How does a small protein grip a helical surface where greasy and aromatic side chains lie among charged ones? It has to cover the nonpolar groups without crowding them, and leave the charges either a partner or access to water. That is the problem posed by this site on a mobilization protein, and the binder facing it is a helical miniprotein of 69 residues.

Target sequence: MKSNASRKAVGKTEWIKIRVTSLQKRRYNLMAEKMGYNLSEYIRLLLESKPIPIRKTSEENEFIRSLFLESNRWQSVANMFKKSDPRLSSEVRELVQEFRHKIREYSQNDCKS

Starting binder sequence: MSDKEKLKILEEMEKPLENFLDVLEEYLRKKGNLKDFSDEEIEVIKTIADGEYKLEKLREFMKKVKKKI

A model of the two together, with the target as the first chain:
Amino acid sequence: MKSNASRKAVGKTEWIKIRVTSLQKRRYNLMAEKMGYNLSEYIRLLLESKPIPIRKTSEENEFIRSLFLESNRWQSVANMFKKSDPRLSSEVRELVQEFRHKIREYSQNDCKS
Amino acid sequence: MSDKEKLKILEEMEKPLENFLDVLEEYLRKKGNLKDFSDEEIEVIKTIADGEYKLEKLREFMKKVKKKI
């Protein structure tokens, strides 16, 4: 193995394997050759140069939505005690307002990006 | 919005959630019931359980955001 073994700082010790069609492989080889690279160099350059969108935004959005739904439950509890325990009802209502404010602050700033 | 700003807002959510649980737990403590809970008390018990779960999830999410910083 004589690829990068002579360079001390290089740490290419691992493999990444992907399956492609035979046509895709031929295209990648032709593009690499055209640009003066071997296939491995070409693939690494492509991977380093392309941004990849974050897949986990839906998980974050679902979590934040679940917090908002929880605040709705808190509001329901406040409503339940309006007559029987007005002090408890008022305390819970203030906490709902405070919590919802933070949820909106988080959600609105994230949506605007 | 930066991950540092996201973390700050998440940290500010933790106290209201904790306070909410404390308020409801104190309500149940003052009632002193051990069985035959009223419909209101049952709803409070369920709400505390759901809230404790959400607090744990909030803390887990905060850890994930901290790792990105």

Every structure and every change in binding described here is predicted, not measured. Each candidate is made from the parent, the best design so far, and its edits carry forward only if it becomes the new parent. Edits always refer to the binder.

Problem: Binder Phe61, on helix 2, rests against target Glu60 and Phe63. Does the binder bind better with F61M?

Solution: No, it is predicted to bind worse. Met61 keeps the glutamate contact but loses target Phe63, which suggests that a flexible chain replaces the ring poorly in this parent.

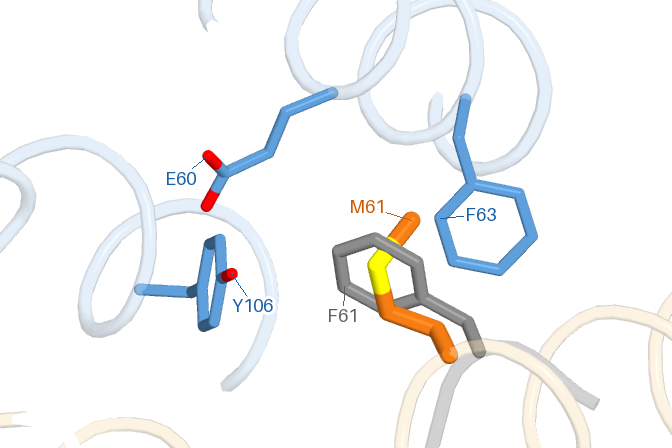
F61M beside target Glu60, Phe63 and Tyr106, with the old side chain gray, the new one orange and target residues blue. These views use one predicted model apiece and draw its polar contacts as dashes; the text goes by what most predictions agree on, which may be fewer bonds.

Problem: Binder Leu17, on helix 1, touches target Trp74, while binder Glu40, on helix 2, meets target Met80 and Phe81. Would L17A with E40Y be expected to raise or lower binding?

Solution: Raise it, most likely, and this candidate becomes the parent. Ala17 touches target Trp74 and Phe99, and Tyr40 keeps the glutamate's partners. Binder Phe20, Val23 and Leu24 gain contacts with target Val96, Val92 and Val77, respectively. Alanine may let helix 1 settle closer, and tyrosine may better cover a nonpolar patch, but their effects cannot be separated.

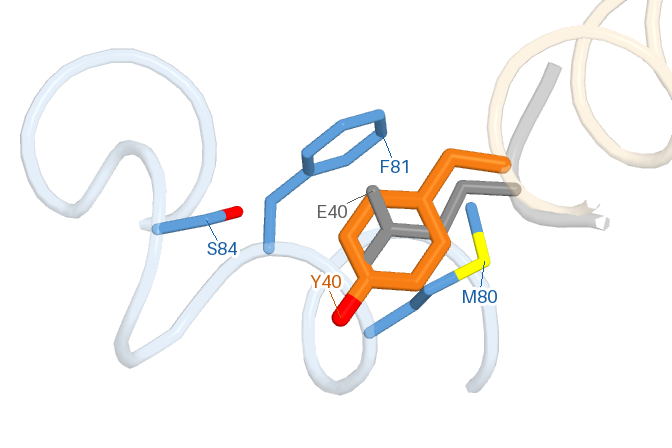
E40Y beside target Met80, Phe81 and Ser84.

Problem: Binder Val23, on helix 1, lies against target Glu91 and Val92. In which direction does V23L push binding?

Solution: Downward, by prediction. Leu23 trades target Val92 for Leu95, and binder Ala17 and Phe20 each lose a partner. The longer side chain may prop the helix away.

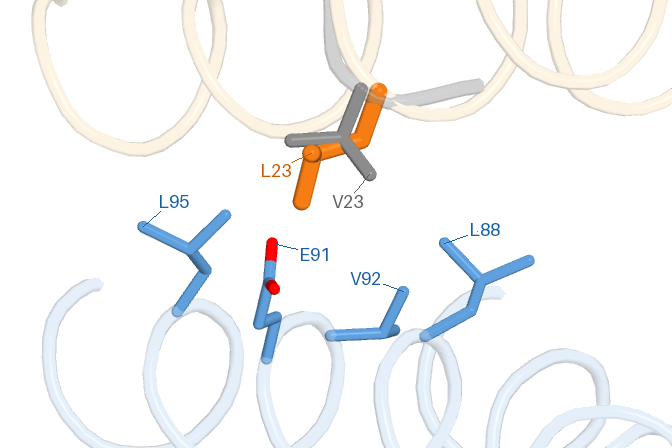
V23L among target Leu88, Glu91, Val92 and Leu95.

Problem: Binder Ala17 touches target Trp74 and Phe99, and binder Phe20 sits among target Trp74, Val92, Leu95 and Val96. On helix 2, binder Gly51 makes a backbone hydrogen bond to target Glu70. Suppose A17V, F20L and G51D are introduced. What happens to binding?

Solution: It is expected to weaken greatly. Val17 keeps both partners, Leu20 loses target Val96, and Asp51 hydrogen-bonds to target Trp74 but lies near target Glu70. Repulsion between the carboxylates and loss of the ring at position 20 are both plausible causes.

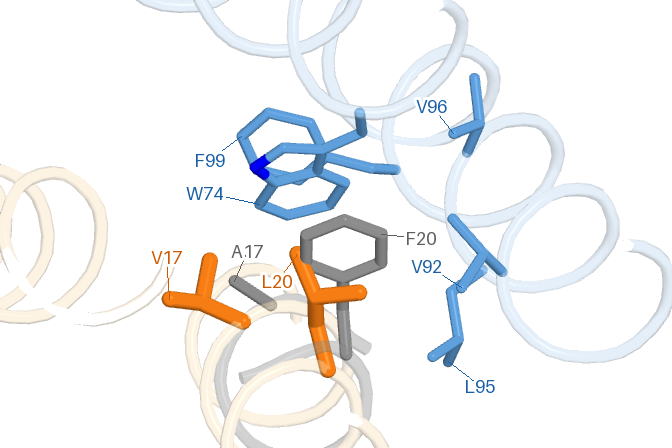
F20L and A17V with target Trp74, Val92, Leu95, Val96 and Phe99.

Problem: Along helix 1, binder Leu10 touches target Tyr106, binder Phe20 fills the pocket beside target Trp74, and binder Leu24 meets target Val77. Do L10A, F20L and L24E weaken or strengthen binding?

Solution: They sharply weaken predicted binding. The binder cannot be placed reliably, so its new contacts are unknown. Shrinking two nonpolar side chains and charging a third probably removes too much greasy surface.

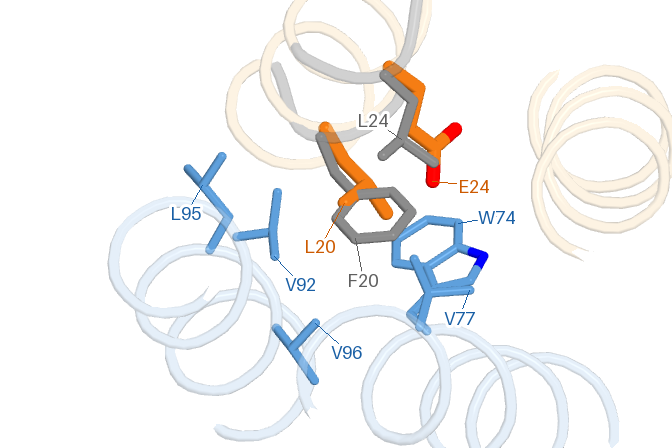
F20L and L24E, laid onto the parent's pose, with target Trp74, Val77 and Val92.

Problem: Binder Ile9 touches target Glu105 and Tyr106, and binder Met13, a turn along helix 1, lies among target Phe99, Lys102 and Ile103. Binder Val44, on helix 2, meets target Phe81. Is binding better with I9Q, M13W and V44W?

Solution: No, it is predicted to be far worse. No trustworthy arrangement of the complex emerges. Two tryptophans may be too bulky here, although the polar glutamine could also contribute.

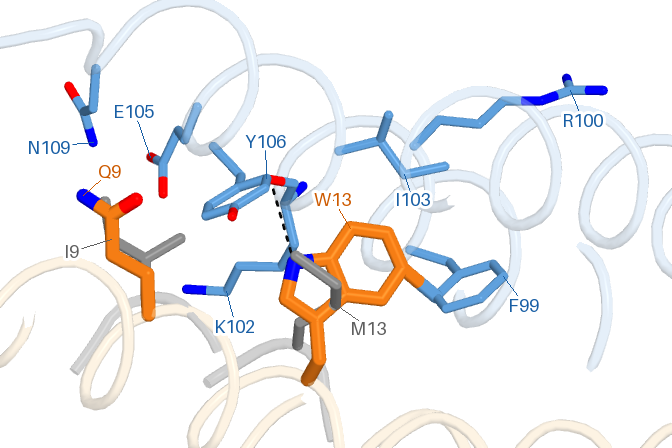
M13W and I9Q near target Phe99, Lys102, Ile103, Glu105 and Tyr106.

Problem: Binder Pro16, in helix 1, contacts target Glu98 and Phe99, and binder Tyr40 covers target Met80 and Phe81. Would P16A with Y40E be expected to raise or lower binding?

Solution: Neither; binding likely stays about the same, and the parent is kept. Both positions retain their partners, and Glu40 adds a hydrogen bond to target Ser84. That bond, or alanine's better fit to a helix, may offset the contacts lost with target Val77, Val92 and Val96.

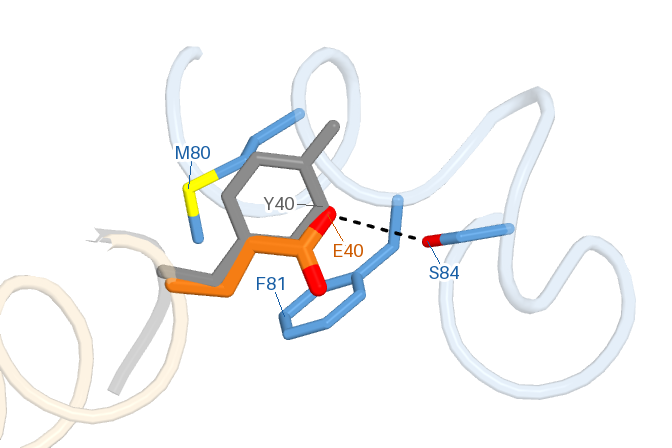
Y40E beside target Met80, Phe81 and Ser84.

Problem: Binder Met13 nestles among target Phe99, Lys102 and Ile103. Suppose M13L is introduced alone. What happens to binding?

Solution: It is predicted to fall steeply. Leu13 touches the same residues, but binder Pro16, Ala17 and Phe20 each lose a contact. A branched side chain may fit badly where slender methionine slips in, disturbing the helix further along.

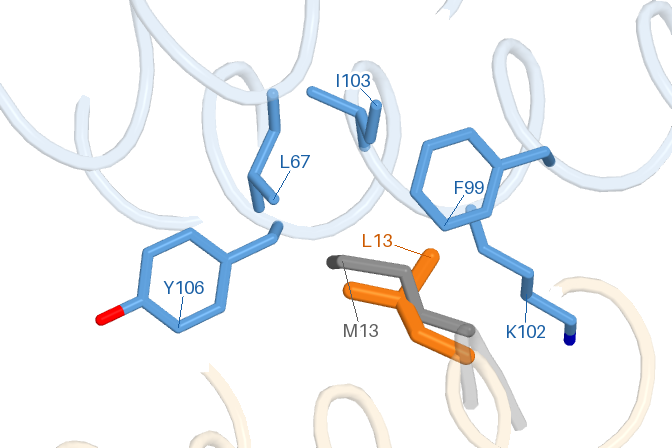
M13L among target Leu67, Phe99, Lys102, Ile103 and Tyr106.

Problem: Binder Lys6, early in helix 1, touches target Tyr106, binder Tyr40 covers target Met80 and Phe81, and the backbone of binder Gly51 hydrogen-bonds to target Glu70. Do K6R, Y40L and G51F weaken or strengthen binding?

Solution: They weaken it greatly in the model. With no dependable structure, contacts cannot explain why. One guess is that a phenyl ring cannot fit where glycine sits.

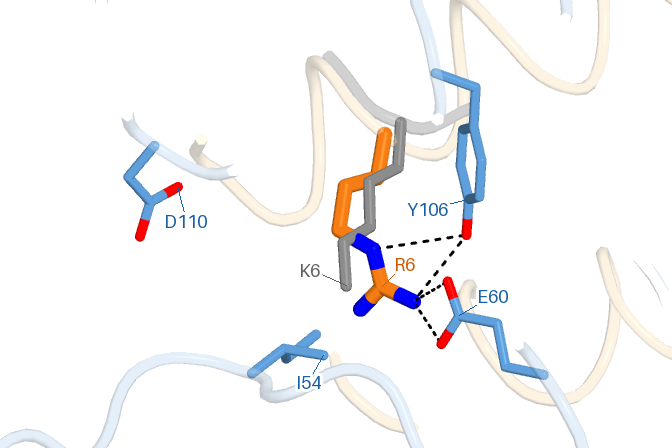
K6R near target Glu60, Tyr106 and Asp110.

Problem: On helix 1, binder Phe20 contacts target Trp74, Val92, Leu95 and Val96, binder Leu21 only grazes that tryptophan, and binder Tyr27 spans target Phe81 and Leu88. Does the binder bind better with F20Y, L21K and Y27H?

Solution: No, the prediction is much worse. Tyr20 keeps only target Trp74 and Val92, Lys21 makes no lasting contact, and His27 retains both partners. Lysine might disturb the binder's own core, or histidine might offer too little nonpolar surface, but no single edit can be blamed.

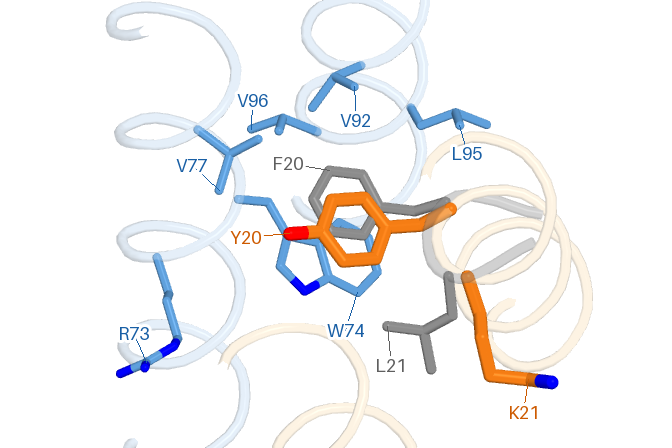
F20Y and L21K near target Arg73, Trp74, Val77 and Val92.

Problem: Binder Tyr27 lies across target Phe81 and Leu88. Would Y27V be expected to raise or lower binding?

Solution: Lower it, most likely by a lot. Val27 still meets target Phe81 but loses Leu88. Valine seems too short to bridge them, and its branching next to the backbone also suits helices poorly.

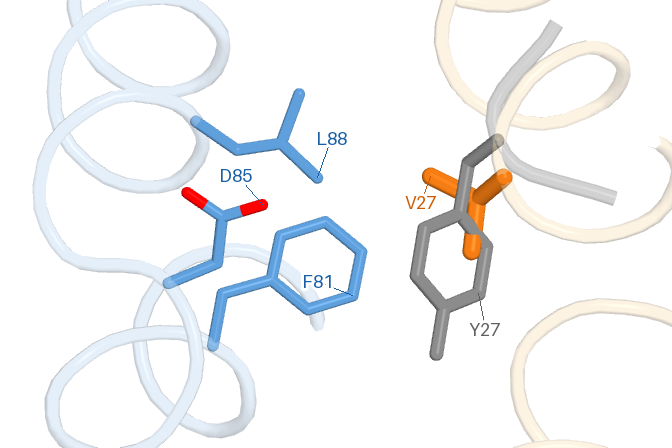
Y27V beside target Phe81, Asp85 and Leu88.

Problem: Binder Met13 touches target Phe99, Lys102 and Ile103, and binder Leu58, on helix 2, touches target Phe63. In which direction do M13I and L58F push binding?

Solution: Steeply downward, as computed. Ile13 keeps its partners and Phe58 adds target Leu67, while new salt bridges form and contacts with target Val92 and Val96 disappear. These mixed changes do not explain the drop. Branching at position 13 is a suspect, given M13L, though the larger ring at 58 could share the cost.

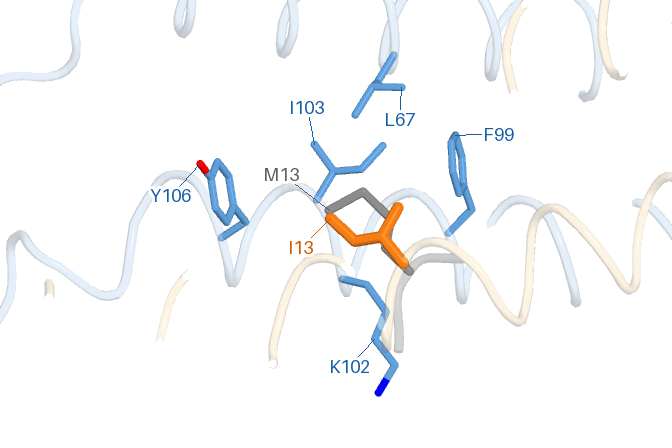
M13I among target Leu67, Phe99, Lys102, Ile103 and Tyr106.

Problem: Binder Ala17 meets target Trp74 and Phe99, and binder Phe61 meets target Glu60, Phe63 and Tyr106. Suppose A17S and F61L are introduced. What happens to binding?

Solution: It is expected to weaken markedly. Ser17 keeps only target Trp74, and Leu61 only target Phe63. Burying a hydroxyl among aromatic rings may be costly, and thinner packing at position 61 may add to that.

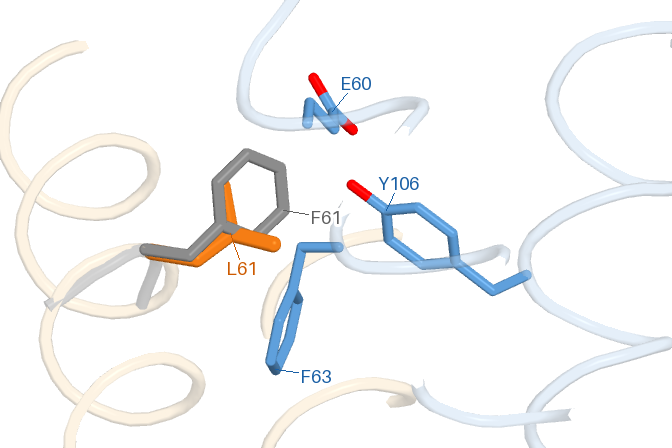
F61L with target Glu60, Phe63 and Tyr106, the old binder laid onto the new pose.

Problem: Binder Met13 sits against target Phe99, Lys102 and Ile103, and binder Leu24 against target Val77. Do M13K and L24V weaken or strengthen binding?

Solution: They weaken predicted binding severely, leaving the binder's placement uncertain. In the parent's arrangement, Lys13 would bring a charge into a greasy pocket beside target Lys102, a plausible penalty, though L24V may matter too.

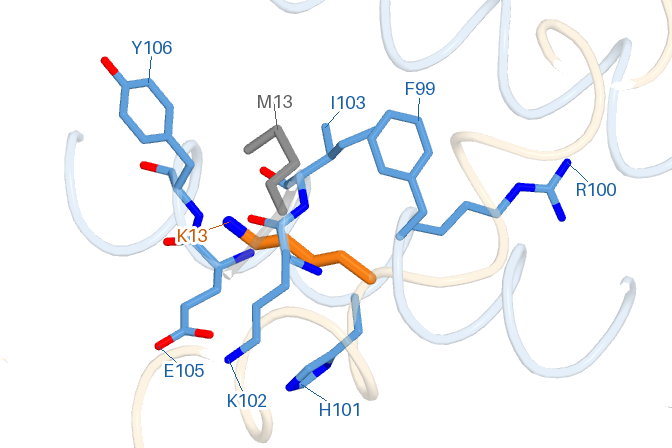
M13K, laid onto the parent's pose, near target Phe99, Lys102 and Ile103.

Problem: Binder Phe20 contacts target Trp74, Val92, Leu95 and Val96, and binder Leu24 contacts target Val77. Is binding better with F20L and L24V?

Solution: No, it is computed to be far worse, and the model settles on no reliable complex. Trimming side chains on consecutive helical turns probably leaves the patch around target Trp74 underfilled.

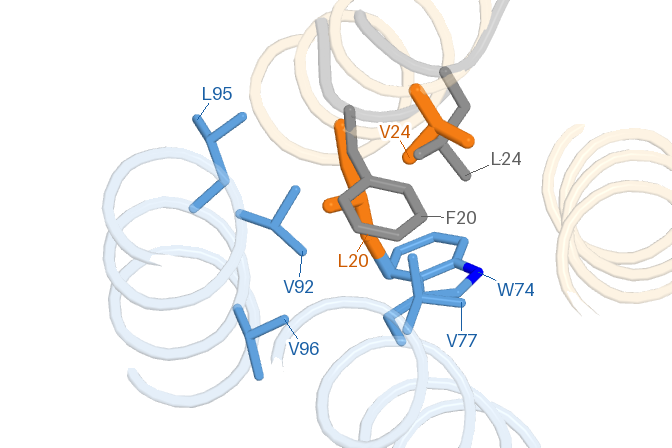
F20L and L24V with target Trp74, Val77, Val92, Leu95 and Val96.

Problem: Binder Leu58 leans on target Phe63. Would L58I be expected to raise or lower binding?

Solution: Raise it, most likely, making this candidate the parent. Ile58 reaches target Leu67 and Phe99 as well as Phe63. Binder Leu10 gains target Phe63, binder Met13 gains target Leu67, and binder Lys6 forms a salt bridge with target Glu60. Leucine and isoleucine are the same size, so the benefit presumably comes from shape, with the shifted branch letting both helices pack more closely.

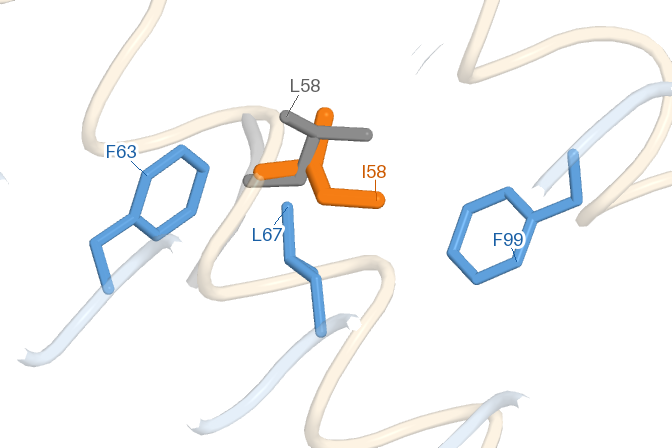
L58I among target Phe63, Leu67 and Phe99.

Problem: Binder Leu10 now touches target Phe63 and Tyr106, while binder Phe20 still meets target Trp74, Val92, Leu95 and Val96. In which direction do L10Y and F20M push binding?

Solution: Far downward, by prediction. Tyr10 gives up its packing for a hydrogen bond to target Glu60, and Met20 loses target Val96. A bond that competes with water may be poor payment for lost nonpolar contact.

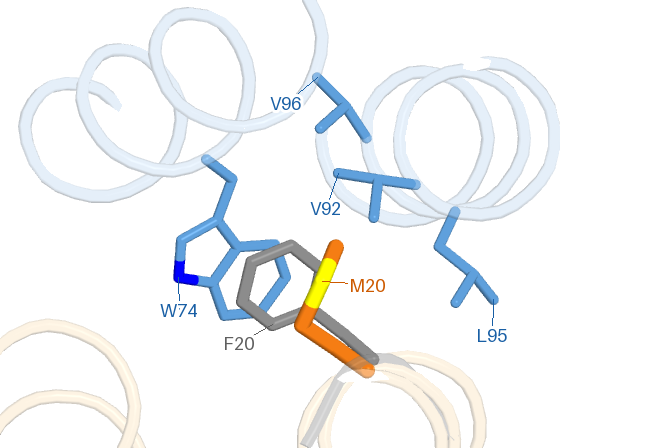
F20M with target Trp74, Val92, Leu95 and Val96, the old binder laid onto the new pose.

Problem: Binder Phe20 occupies the pocket beside target Trp74, binder Gly51 hydrogen-bonds through its backbone to target Glu70, and binder Phe61 touches target Glu60 and Phe63. Suppose F20Y, G51T and F61E are introduced. What happens to binding?

Solution: It is predicted to improve, and this candidate becomes the parent. Thr51 hydrogen-bonds to target Glu70 and Trp74 and rests against the tryptophan. Tyr20 keeps target Trp74 and Val92, Glu61 keeps target Phe63, and binder Lys54 gains a hydrogen bond to target Ser66. Threonine may satisfy both polar groups without aspartate's charge or phenylalanine's bulk, but the credit belongs to the three edits together.

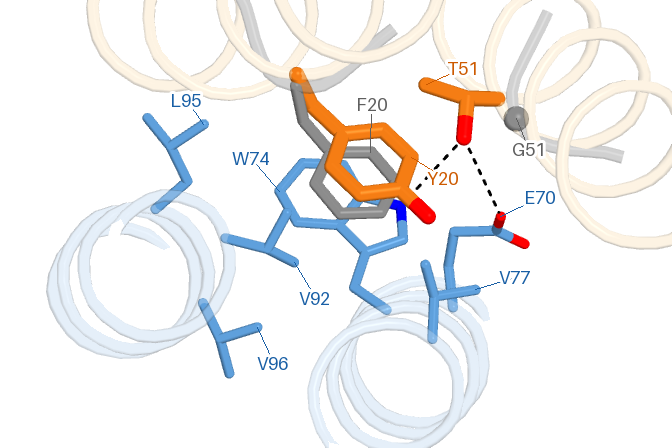
F20Y and G51T with target Glu70, Trp74, Val77 and Val92.

Problem: Binder Tyr40 covers target Met80 and Phe81. Does Y40F weaken or strengthen binding?

Solution: It weakens modelled binding. Phe40 keeps both partners, and the distant hydrogen bond from binder Lys54 to target Ser66 disappears, so local contacts give no explanation. A polar tip may help at this edge, which would also fit the tolerance of glutamate alongside P16A.

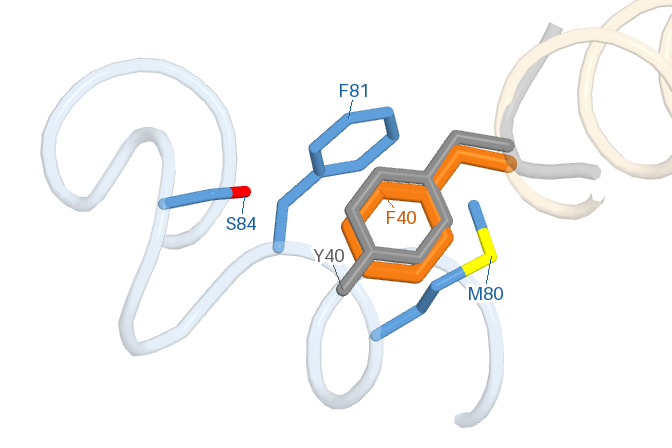
Y40F beside target Met80, Phe81 and Ser84.

The best design overall carries L17A, F20Y, E40Y, G51T, L58I and F61E. It is predicted to bind far better than the starting binder, and its interface is modelled with confidence.

Final binder sequence: MSDKEKLKILEEMEKPAENYLDVLEEYLRKKGNLKDFSDYEIEVIKTIADTEYKLEKIREEMKKVKKKI

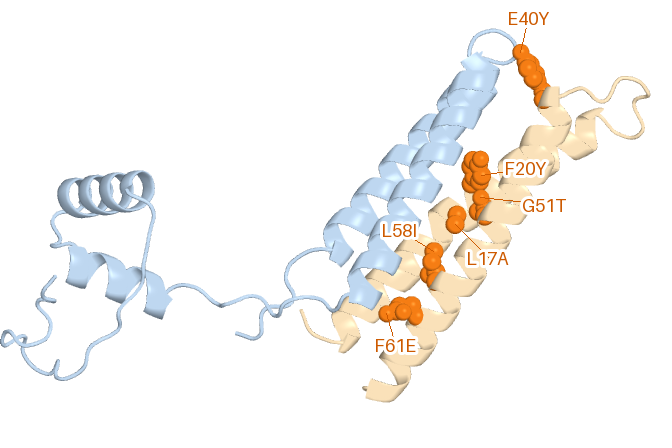
The whole final complex, with the target pale blue, the binder pale orange and side chains that differ from the start as orange spheres.

The predictions favor a binder whose side chains match the shape of the nonpolar strip formed by target Phe63, Leu67, Trp74 and Phe99. On the binder, that means unbranched methionine at 13 and isoleucine at 58. Evidence from combined edits also points to leucine at 10 and 24, small alanine at 17 and an aromatic ring at 20. Near target Phe81, tyrosine is favored at binder positions 27 and 40, apparently for its reach at the first and its polar tip at the second. Facing target Glu70 and Trp74, the best design has a small, neutral hydrogen-bonding residue, binder Thr51, and in the company of Thr51 and Tyr20, binder position 61 needs no ring.

The predictions disfavor leucine at binder position 13 or 23, valine at 27 and phenylalanine at 40. Less directly, they warn against bulk or charge at 13 and 51, and against giving up the ring at 20. Keeping the same contacts is no guarantee on this target, where even swapping one greasy side chain for another can cost much of the predicted binding.